# Designing a nanobody against a Nocardiopsis NTP pyrophosphatase

The target is an NTP pyrophosphatase (non-canonical NTP hydrolase) from Nocardiopsis.

Target sequence: MPNPDTPTPEVVAELFARMGIDDQGPRECIAFLAEEVGELAKATRTGDLPGVAEEIGDVGILLHRIALLHGIDLDEAVRAKADLRRARYDAEHAEG

Starting nanobody, numbered sequentially: QVQLVESGGGLVQAGGSLRLSCAASESISSFNYMGWFRQAPGPEREFVATIRISDGTTYYRNSVKGRFTISRDNAKNTVYLQMNNMKPEDTAVYYCAATRRLSGLWPEYYSYWGQGTQVTVSS

Predicted complex (target, then binder):
Amino acid sequence: MPNPDTPTPEVVAELFARMGIDDQGPRECIAFLAEEVGELAKATRTGDLPGVAEEIGDVGILLHRIALLHGIDLDEAVRAKADLRRARYDAEHAEG
Amino acid sequence: QVQLVESGGGLVQAGGSLRLSCAASESISSFNYMGWFRQAPGPEREFVATIRISDGTTYYRNSVKGRFTISRDNAKNTVYLQMNNMKPEDTAVYYCAATRRLSGLWPEYYSYWGQGTQVTVSS
Repeated sequence: MPNPDTPTPEVVAELFARMGIDDQGPRECIAFLAEEVGELAKATRTGDLPGVAEEIGDVGILLHRIALLHGIDLDEAVRAKADLRRARYDAEHAEG
Repeated sequence: QVQLVESGGGLVQAGGSLRLSCAASESISSFNYMGWFRQAPGPEREFVATIRISDGTTYYRNSVKGRFTISRDNAKNTVYLQMNNMKPEDTAVYYCAATRRLSGLWPEYYSYWGQGTQVTVSS
């Protein structure tokens, strides 16, 4: 079993290597992600709560993989973008 | 009831070729993905190759890329695996599988499986 302290990007990289698909490029992985989003949308629409959890995991795996292939830390990217959006919102509403 | 029937397995010398066929009991256009998986001695089936039926896009395991080719013939409701330059590590039972799910990446998404055909590569 994976070490629970292993960072998510490493867990995802190990999964892709174990499955023998680690040389799938960003274009292939975008297509895989789109398909998993479709699965998530279906689970959501049909009220399949266990399926939602499964598909969130699969979407997360693919998004982490795509970030990794571009040399991007996903958590850092999300946090940076959230901070920027918050600052813009606050600036637009500061004087009212 | 969907049935998938594999054929074409057998014994081959290293460096040789085999062609597997998987005949479906209904139109393969009813599936989103079909593919081949294999199980060597040991508990785990591994991905070999898949094809998205709608547009023919193919995906391969690293270790077979350039040696194996998956293809389809919609008129015959058949998917093929052409295996060239075979190696002893390709020895396994090969299974045809199909799914109607949007994703074909994960083995557990495949609901329809053949019974398997043995492929043995001698050195």

The structures and binding effects described here, however plausible, are computed rather than measured.

## The CDR3 loop

Design 1 makes two swaps in the binder, W106F and Y109K. Trp106 rests against target Leu15, Met19, Asp58 and Ile61 and hydrogen-bonds to Glu36, while Tyr109 hydrogen-bonds to target Glu36, Glu55 and Asp58. Once both are in the sequence, predicted affinity is higher, and this becomes the working design. Phe106 meets target Met19, Asp58 and Leu62, and Lys109 forms salt bridges with the tyrosine's former partners. A positive charge plausibly suits this acidic cluster, though neither swap is tested alone.

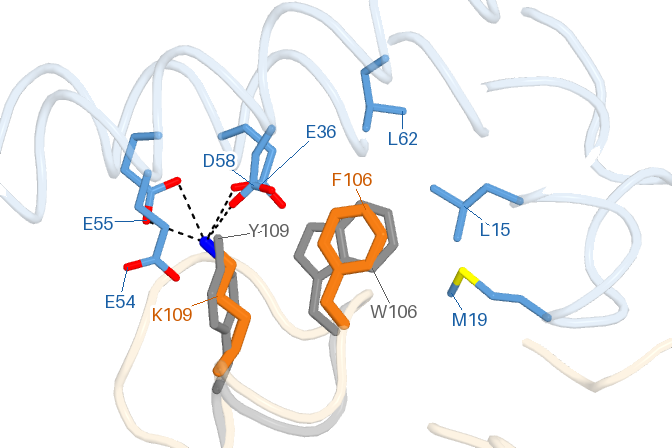
W106F and Y109K near target Met19, Glu36, Glu55 and Asp58, with old side chains gray, new ones orange and target residues blue. Dashes in these pictures mark polar contacts in a single prediction; the text follows the consensus of the predictions, so the two can differ.

Design 2 combines L102R and F106Y. Leu102 lies against target Gly38 and Glu39, and Phe106 against Met19, Asp58 and Leu62. When these swaps are introduced, the modelled complex is weaker. Arg102 keeps the leucine's contacts but approaches target Arg45, and Tyr106 loses Leu62. Charge repulsion or a poorly accommodated hydroxyl could be responsible.

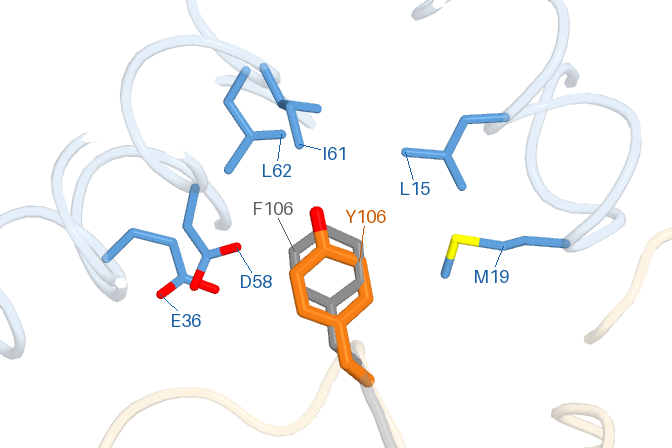
F106Y among target Met19, Asp58, Ile61 and Leu62.

Design 3 pairs L102I with P107I. Leu102 touches target Gly38 and Glu39, whereas Pro107 has no lasting partner. This variant's predicted affinity rises above the working design's, so both swaps are carried forward. Ile102 additionally reaches target Glu35, as does the binder's Ser103, and Phe106 gains Glu36. The branched isoleucine may fit the helix better, although Ile107, which stays off the target, could help by reshaping the loop.

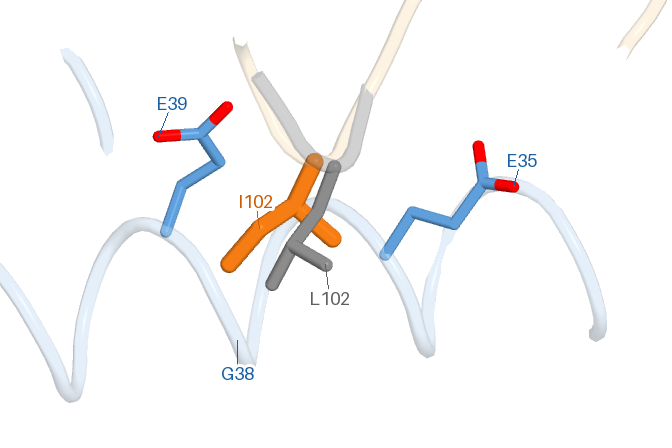
L102I beside target Glu35, Gly38 and Glu39.

Design 4 makes F106I alone, removing the ring that now touches target Met19, Glu36 and Asp58. For this variant, the interface is predicted to bind far worse. Ile106 only grazes target Met19 and Asp58, and the binder's Leu105 loses target Ile21. Hydrophobicity alone seems insufficient: the site probably needs the reach and flat face of a ring.

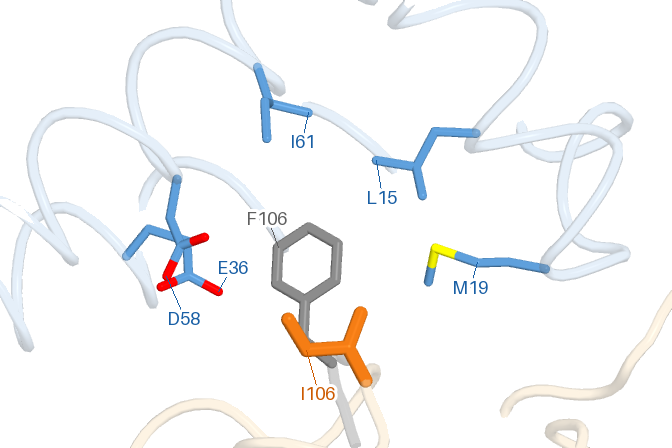
F106I near target Met19, Glu36 and Asp58.

## CDR1 and CDR3 at the acidic helices

Design 5 introduces Y33K and S103R. Tyr33, in CDR1, leans on target Glu35 and hydrogen-bonds to it; Ser103 touches Glu35 and hydrogen-bonds to Glu36 and Glu39. According to the structural model, the pair greatly decreases binding. No reliable bound arrangement emerges, so new contacts cannot be assigned. Positive charge apparently cannot substitute for fit, even on an acidic surface.

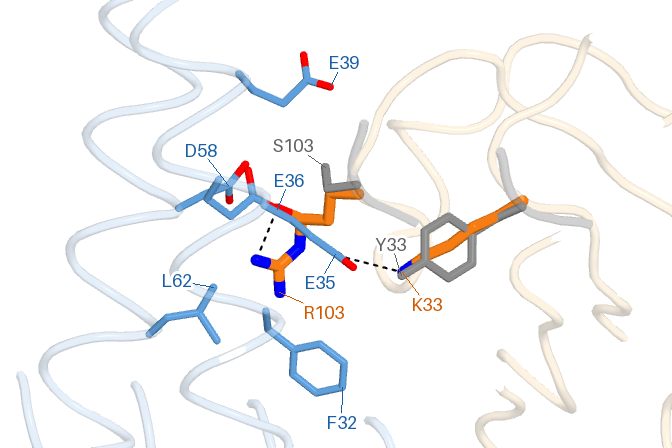
S103R and Y33K near target Glu35, Glu36 and Glu39.

Design 6 tries I102N and S103T, where the old residues together touch target Glu35, Glu36, Gly38 and Glu39. With both in the sequence, expected affinity is lower. Asn102 adds a hydrogen bond to target Glu39 but gives up Glu35 and Gly38; Thr103 bonds to Glu35 and Glu36 but loses Glu39. The new polar contacts may not repay those sacrificed.

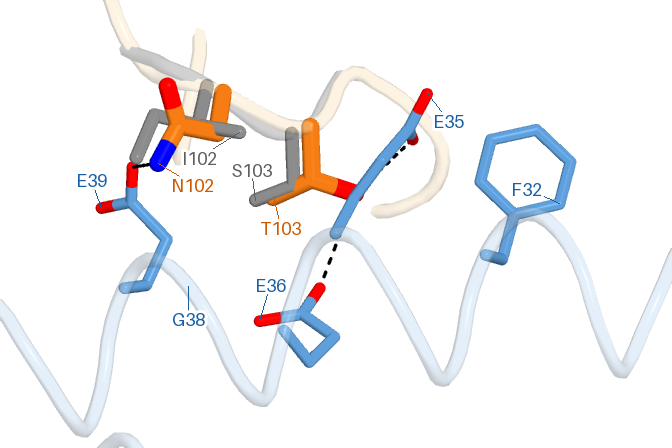
S103T and I102N beside target Glu35, Glu36, Gly38 and Glu39.

Design 7 makes K109T, replacing the lysine that salt-bridges target Glu36, Glu54, Glu55 and Asp58. When it is introduced, the modelled complex is much weaker. Thr109 holds no persistent target contact, probably because it is too short and lacks the charge to engage these carboxylates. This single swap supports a major role for the lysine.

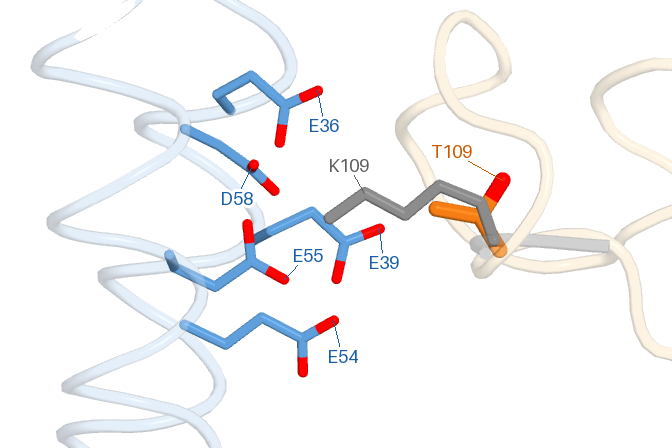
K109T facing target Glu36, Glu54, Glu55 and Asp58.

Design 8 combines Y33F and R101F. Tyr33 hydrogen-bonds to target Glu35, and Arg101 salt-bridges Glu39 and Glu55. The variant's computed affinity sinks far below the working design's. Phe33 hardly reaches target Glu35, while Phe101 lies against Glu39 without any ionic pairing. Each swap removes a polar partner from a carboxylate, and both may contribute.

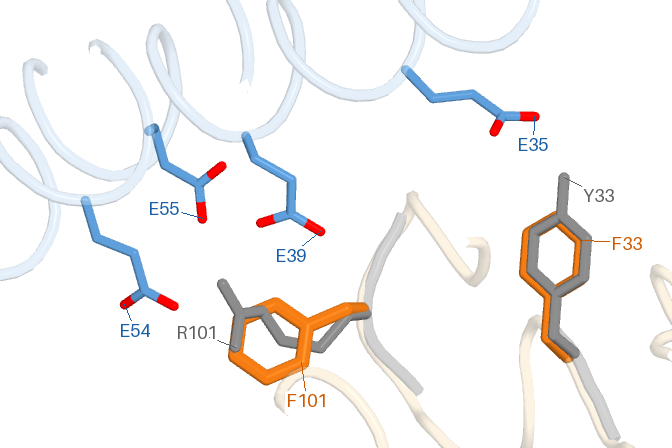
R101F and Y33F near target Glu35, Glu39 and Glu55.

Design 9 makes Y33E and I102E. Both original residues touch target Glu35, and Ile102 also covers Gly38 and Glu39. This interface is predicted to bind far worse. Glu33 makes no stable contact, and Glu102 retains only its backbone hydrogen bond to target Glu39. The acidic helix presumably repels the added negative charges.

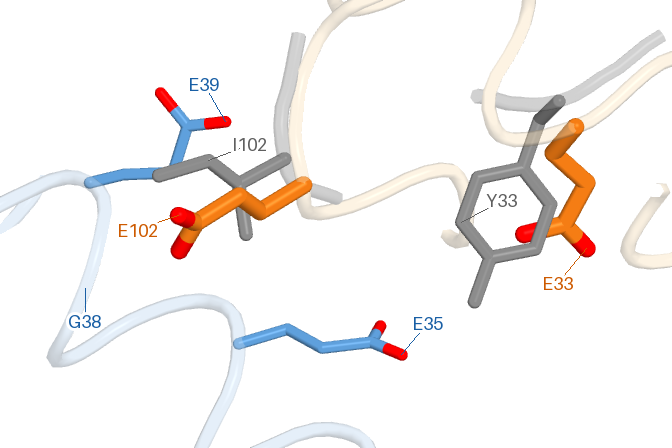
I102E and Y33E opposite target Glu35, Gly38 and Glu39.

Design 10 pairs S103R with K109D. Ser103 bonds to target Glu36 and Glu39, and Lys109 to the cluster around Asp58. In the structural model, the swaps sharply decrease binding, leaving the nanobody's placement uncertain. Aspartate would face like charges and arginine may crowd the serine's site, so either could be enough.

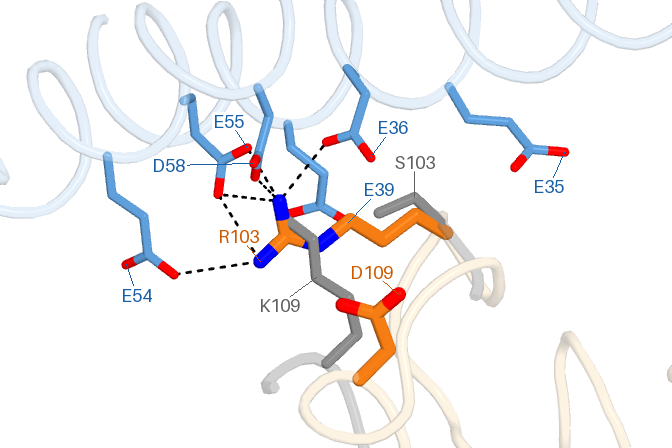
S103R and K109D near target Glu36, Glu39, Glu55 and Asp58.

## Ser103 and its neighbours

Design 11 introduces L105F and F106D. Leu105 touches target Met19, Ile21 and Phe32, beside Phe106 on Met19, Glu36 and Asp58. Once both swaps are present, predicted affinity is much lower. Phe105 contacts target Ile21, Phe32, Glu36 and Leu62, but Asp106 puts a negative charge near Glu36 and Asp58. That repulsion and the lost ring are the likelier causes, leaving the merit of Phe105 unresolved.

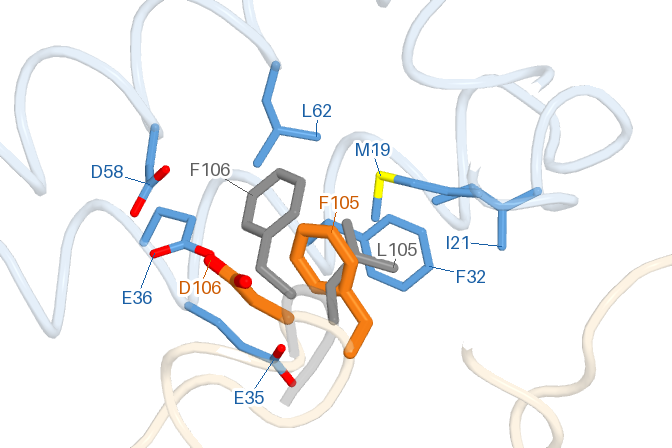
L105F and F106D among target Ile21, Phe32, Glu36, Asp58 and Leu62.

Design 12 makes S103K alone, at the serine nestled among target Glu35, Glu36 and Glu39. When lysine is introduced, the complex is expected to be far weaker, and no dependable binding geometry is found. The charge is complementary, so the problem is more likely the long side chain or the loss of serine's short-range hydrogen bonds.

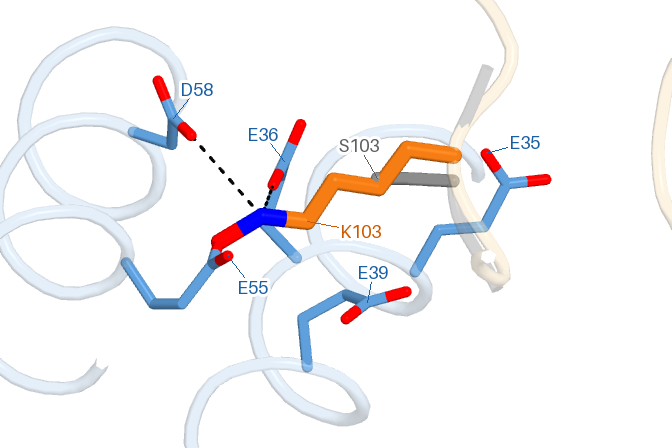
S103K among target Glu35, Glu36 and Glu39.

Design 13 combines R52D and S103N. Arg52, in CDR2, salt-bridges target Glu35, which Ser103 also touches. The variant's predicted affinity falls far below the working design's, with no trustworthy docked structure. Reversing the charge beside target Glu35 is a plausible cause, but the bulkier asparagine may share the blame.

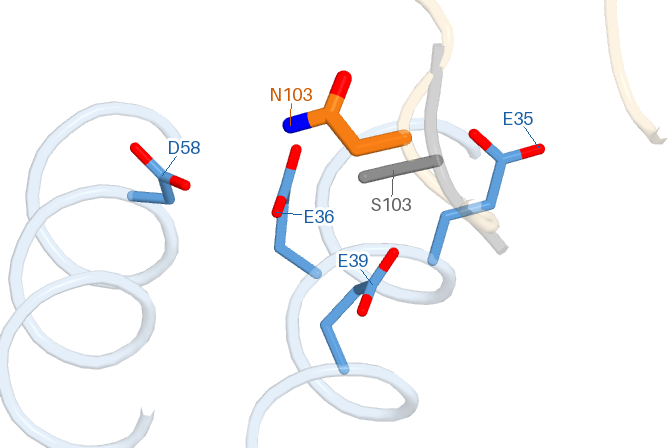
S103N laid onto the earlier design's pose, near target Glu35, Glu36 and Glu39.

Design 14 makes S103M, removing the hydroxyl that bonds to target Glu36 and Glu39. For this variant, the modelled interface binds worse. Met103 lies against target Phe32, Glu35 and Glu36 and keeps the backbone bond to Glu39, while the binder's Glu108 comes close to target Asp58. A flexible, neutral chain can apparently find room, but its contacts do not seem to replace the side-chain hydrogen bonds.

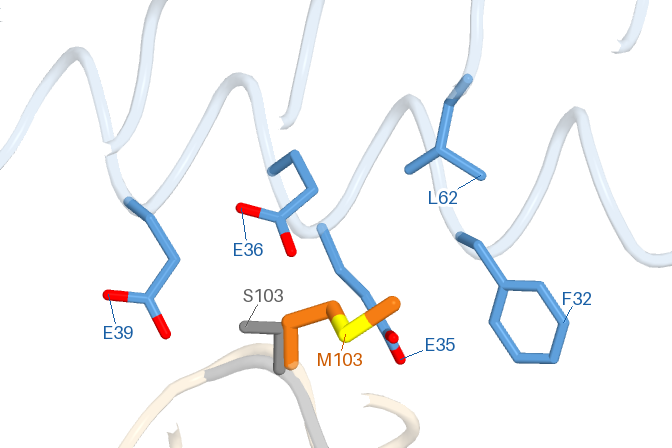
S103M beside target Phe32, Glu35, Glu36 and Glu39.

Design 15 tries S103L and F106L, replacing the serine bonded to target Glu36 and Glu39 and the ring against Met19 and Asp58. According to the model, binding decreases greatly, and the complex cannot be placed with confidence. Both swaps echo earlier losses, of the hydroxyl at 103 and the ring at 106, though their shares cannot be separated.

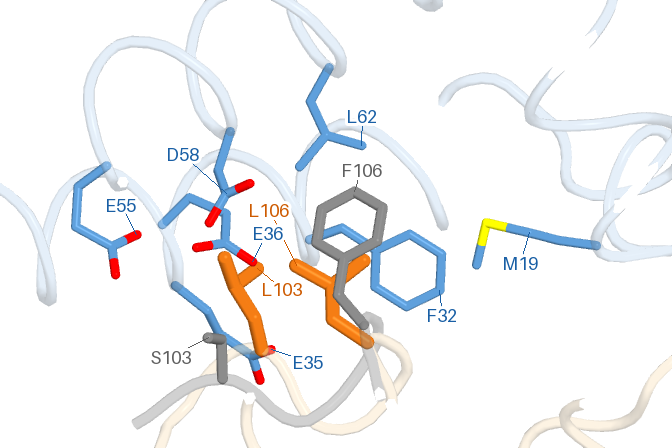
S103L and F106L laid onto the earlier design's pose, near target Met19, Glu35, Glu36 and Asp58.

Design 16 makes K109P, at the lysine paired with target Glu36, Glu54, Glu55 and Asp58. With proline in the sequence, computed affinity is much lower, and the binding mode is unresolved. Like threonine, proline cannot form salt bridges, and its constrained backbone may also distort CDR3.

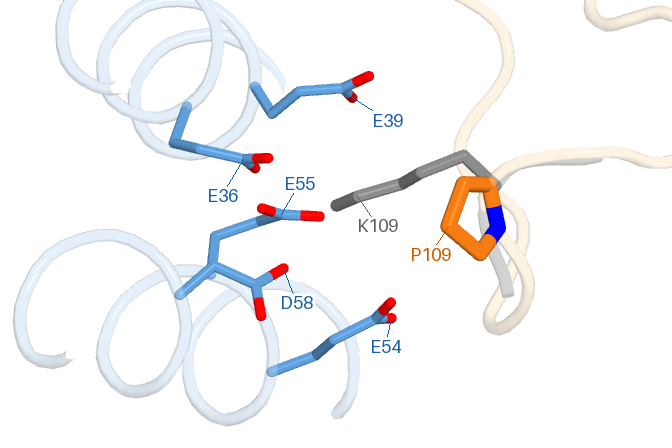
K109P laid onto the earlier design's pose, facing target Glu36, Glu54, Glu55 and Asp58.

Design 17 pairs R101N with S103K. Arg101 salt-bridges target Glu39 and Glu55, and Ser103 bonds to Glu36 and Glu39. When both swaps are introduced, the predicted complex is far weaker and has no reliable geometry. S103K does this alone, so the result says little about Asn101.

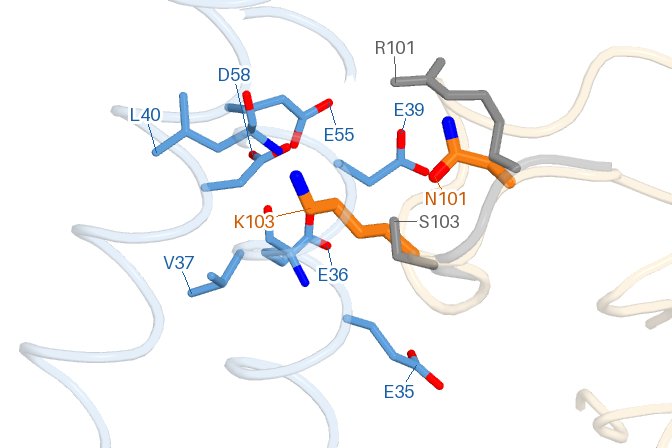
S103K and R101N laid onto the earlier design's pose, near target Glu36, Glu39 and Glu55.

Design 18 combines Y33F and S103T. Tyr33 hydrogen-bonds to target Glu35, and Ser103 to Glu36 and Glu39. The variant's expected affinity drops far below the working design's. Phe33 only brushes target Glu35, Thr103 hydrogen-bonds only to Glu36, and the binder's Glu108 nears target Glu54 and Asp58. The loss exceeds that of design 6, which also carries Thr103, suggesting that the tyrosine's hydroxyl matters.

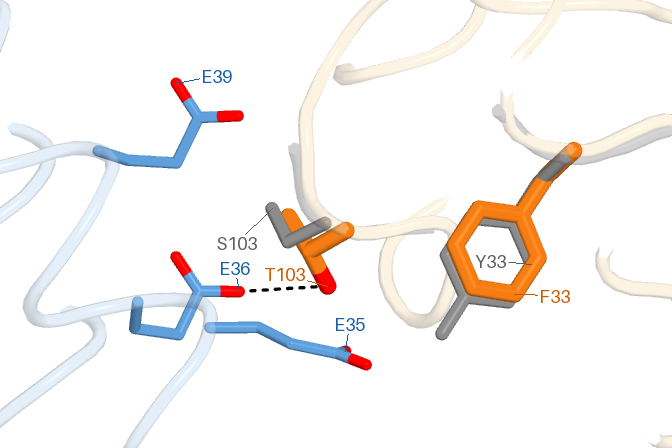
S103T and Y33F beside target Glu35, Glu36 and Glu39.

## CDR2 beside target Phe32

Design 19 makes Y59L, replacing a tyrosine that rests against target Phe32. For this variant, the interface is predicted to bind better, and the swap is kept. Leu59 retains target Phe32 and adds Ile21 and Gln24, although the binder's Leu105 lets go of Ile21. The compact nonpolar side chain probably settles into this largely hydrophobic patch more snugly than tyrosine.

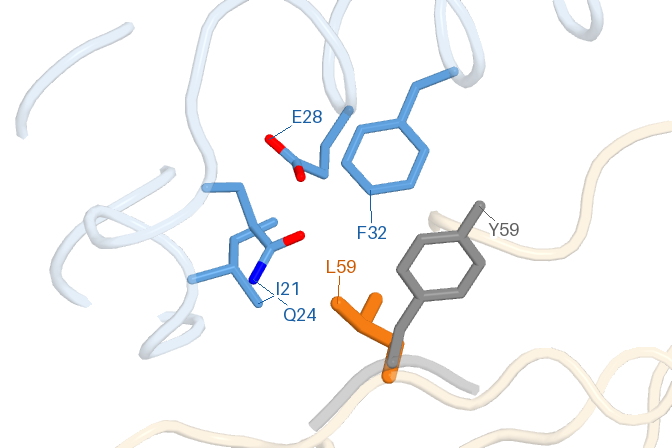
Y59L among target Ile21, Gln24, Glu28 and Phe32.

## The interface as a whole

Design 19 is the best overall, carrying Y59L, L102I, W106F, P107I and Y109K. It has a confidently modelled interface and is predicted to bind far better than the starting nanobody.

Final sequence: QVQLVESGGGLVQAGGSLRLSCAASESISSFNYMGWFRQAPGPEREFVATIRISDGTTLYRNSVKGRFTISRDNAKNTVYLQMNNMKPEDTAVYYCAATRRISGLFIEKYSYWGQGTQVTVSS

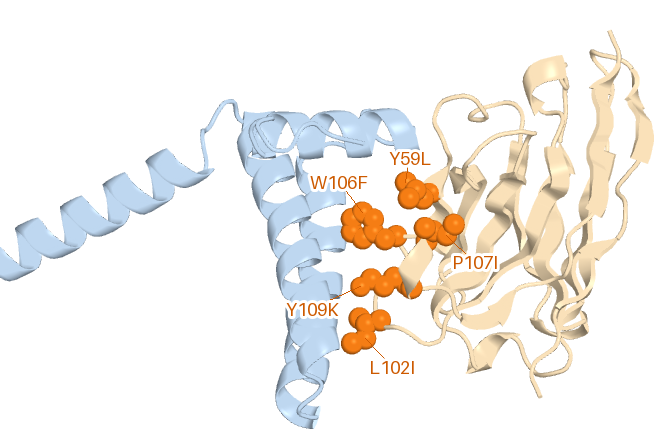
The final complex, with the target pale blue, the binder pale orange and side chains that differ from the start as orange spheres.

The predictions favor a binder that meets the target's acidic helices with precisely placed partners. Lys109 serves target Glu36, Glu55 and Asp58, and Ser103 supplies a small hydroxyl beside Glu36 and Glu39. Arg101 pairs with target Glu39 and Glu55, while Tyr33 and Arg52 hold Glu35, although the evidence for these three comes only from combined swaps.

Nonpolar contacts complete the fit: phenylalanine at 106 against target Met19 and Leu62, isoleucine at 102 along Gly38, and leucines at 59 and 105 around Phe32. The binder's untested framework residues Phe47, Arg61, Asn62 and Lys65 engage the target from Arg18 to Asp23.

The predictions argue against acidic side chains facing the target's carboxylates, anything larger than serine at 103, and losing the ring at 106, the hydroxyl at 33 or the positive charge at 109.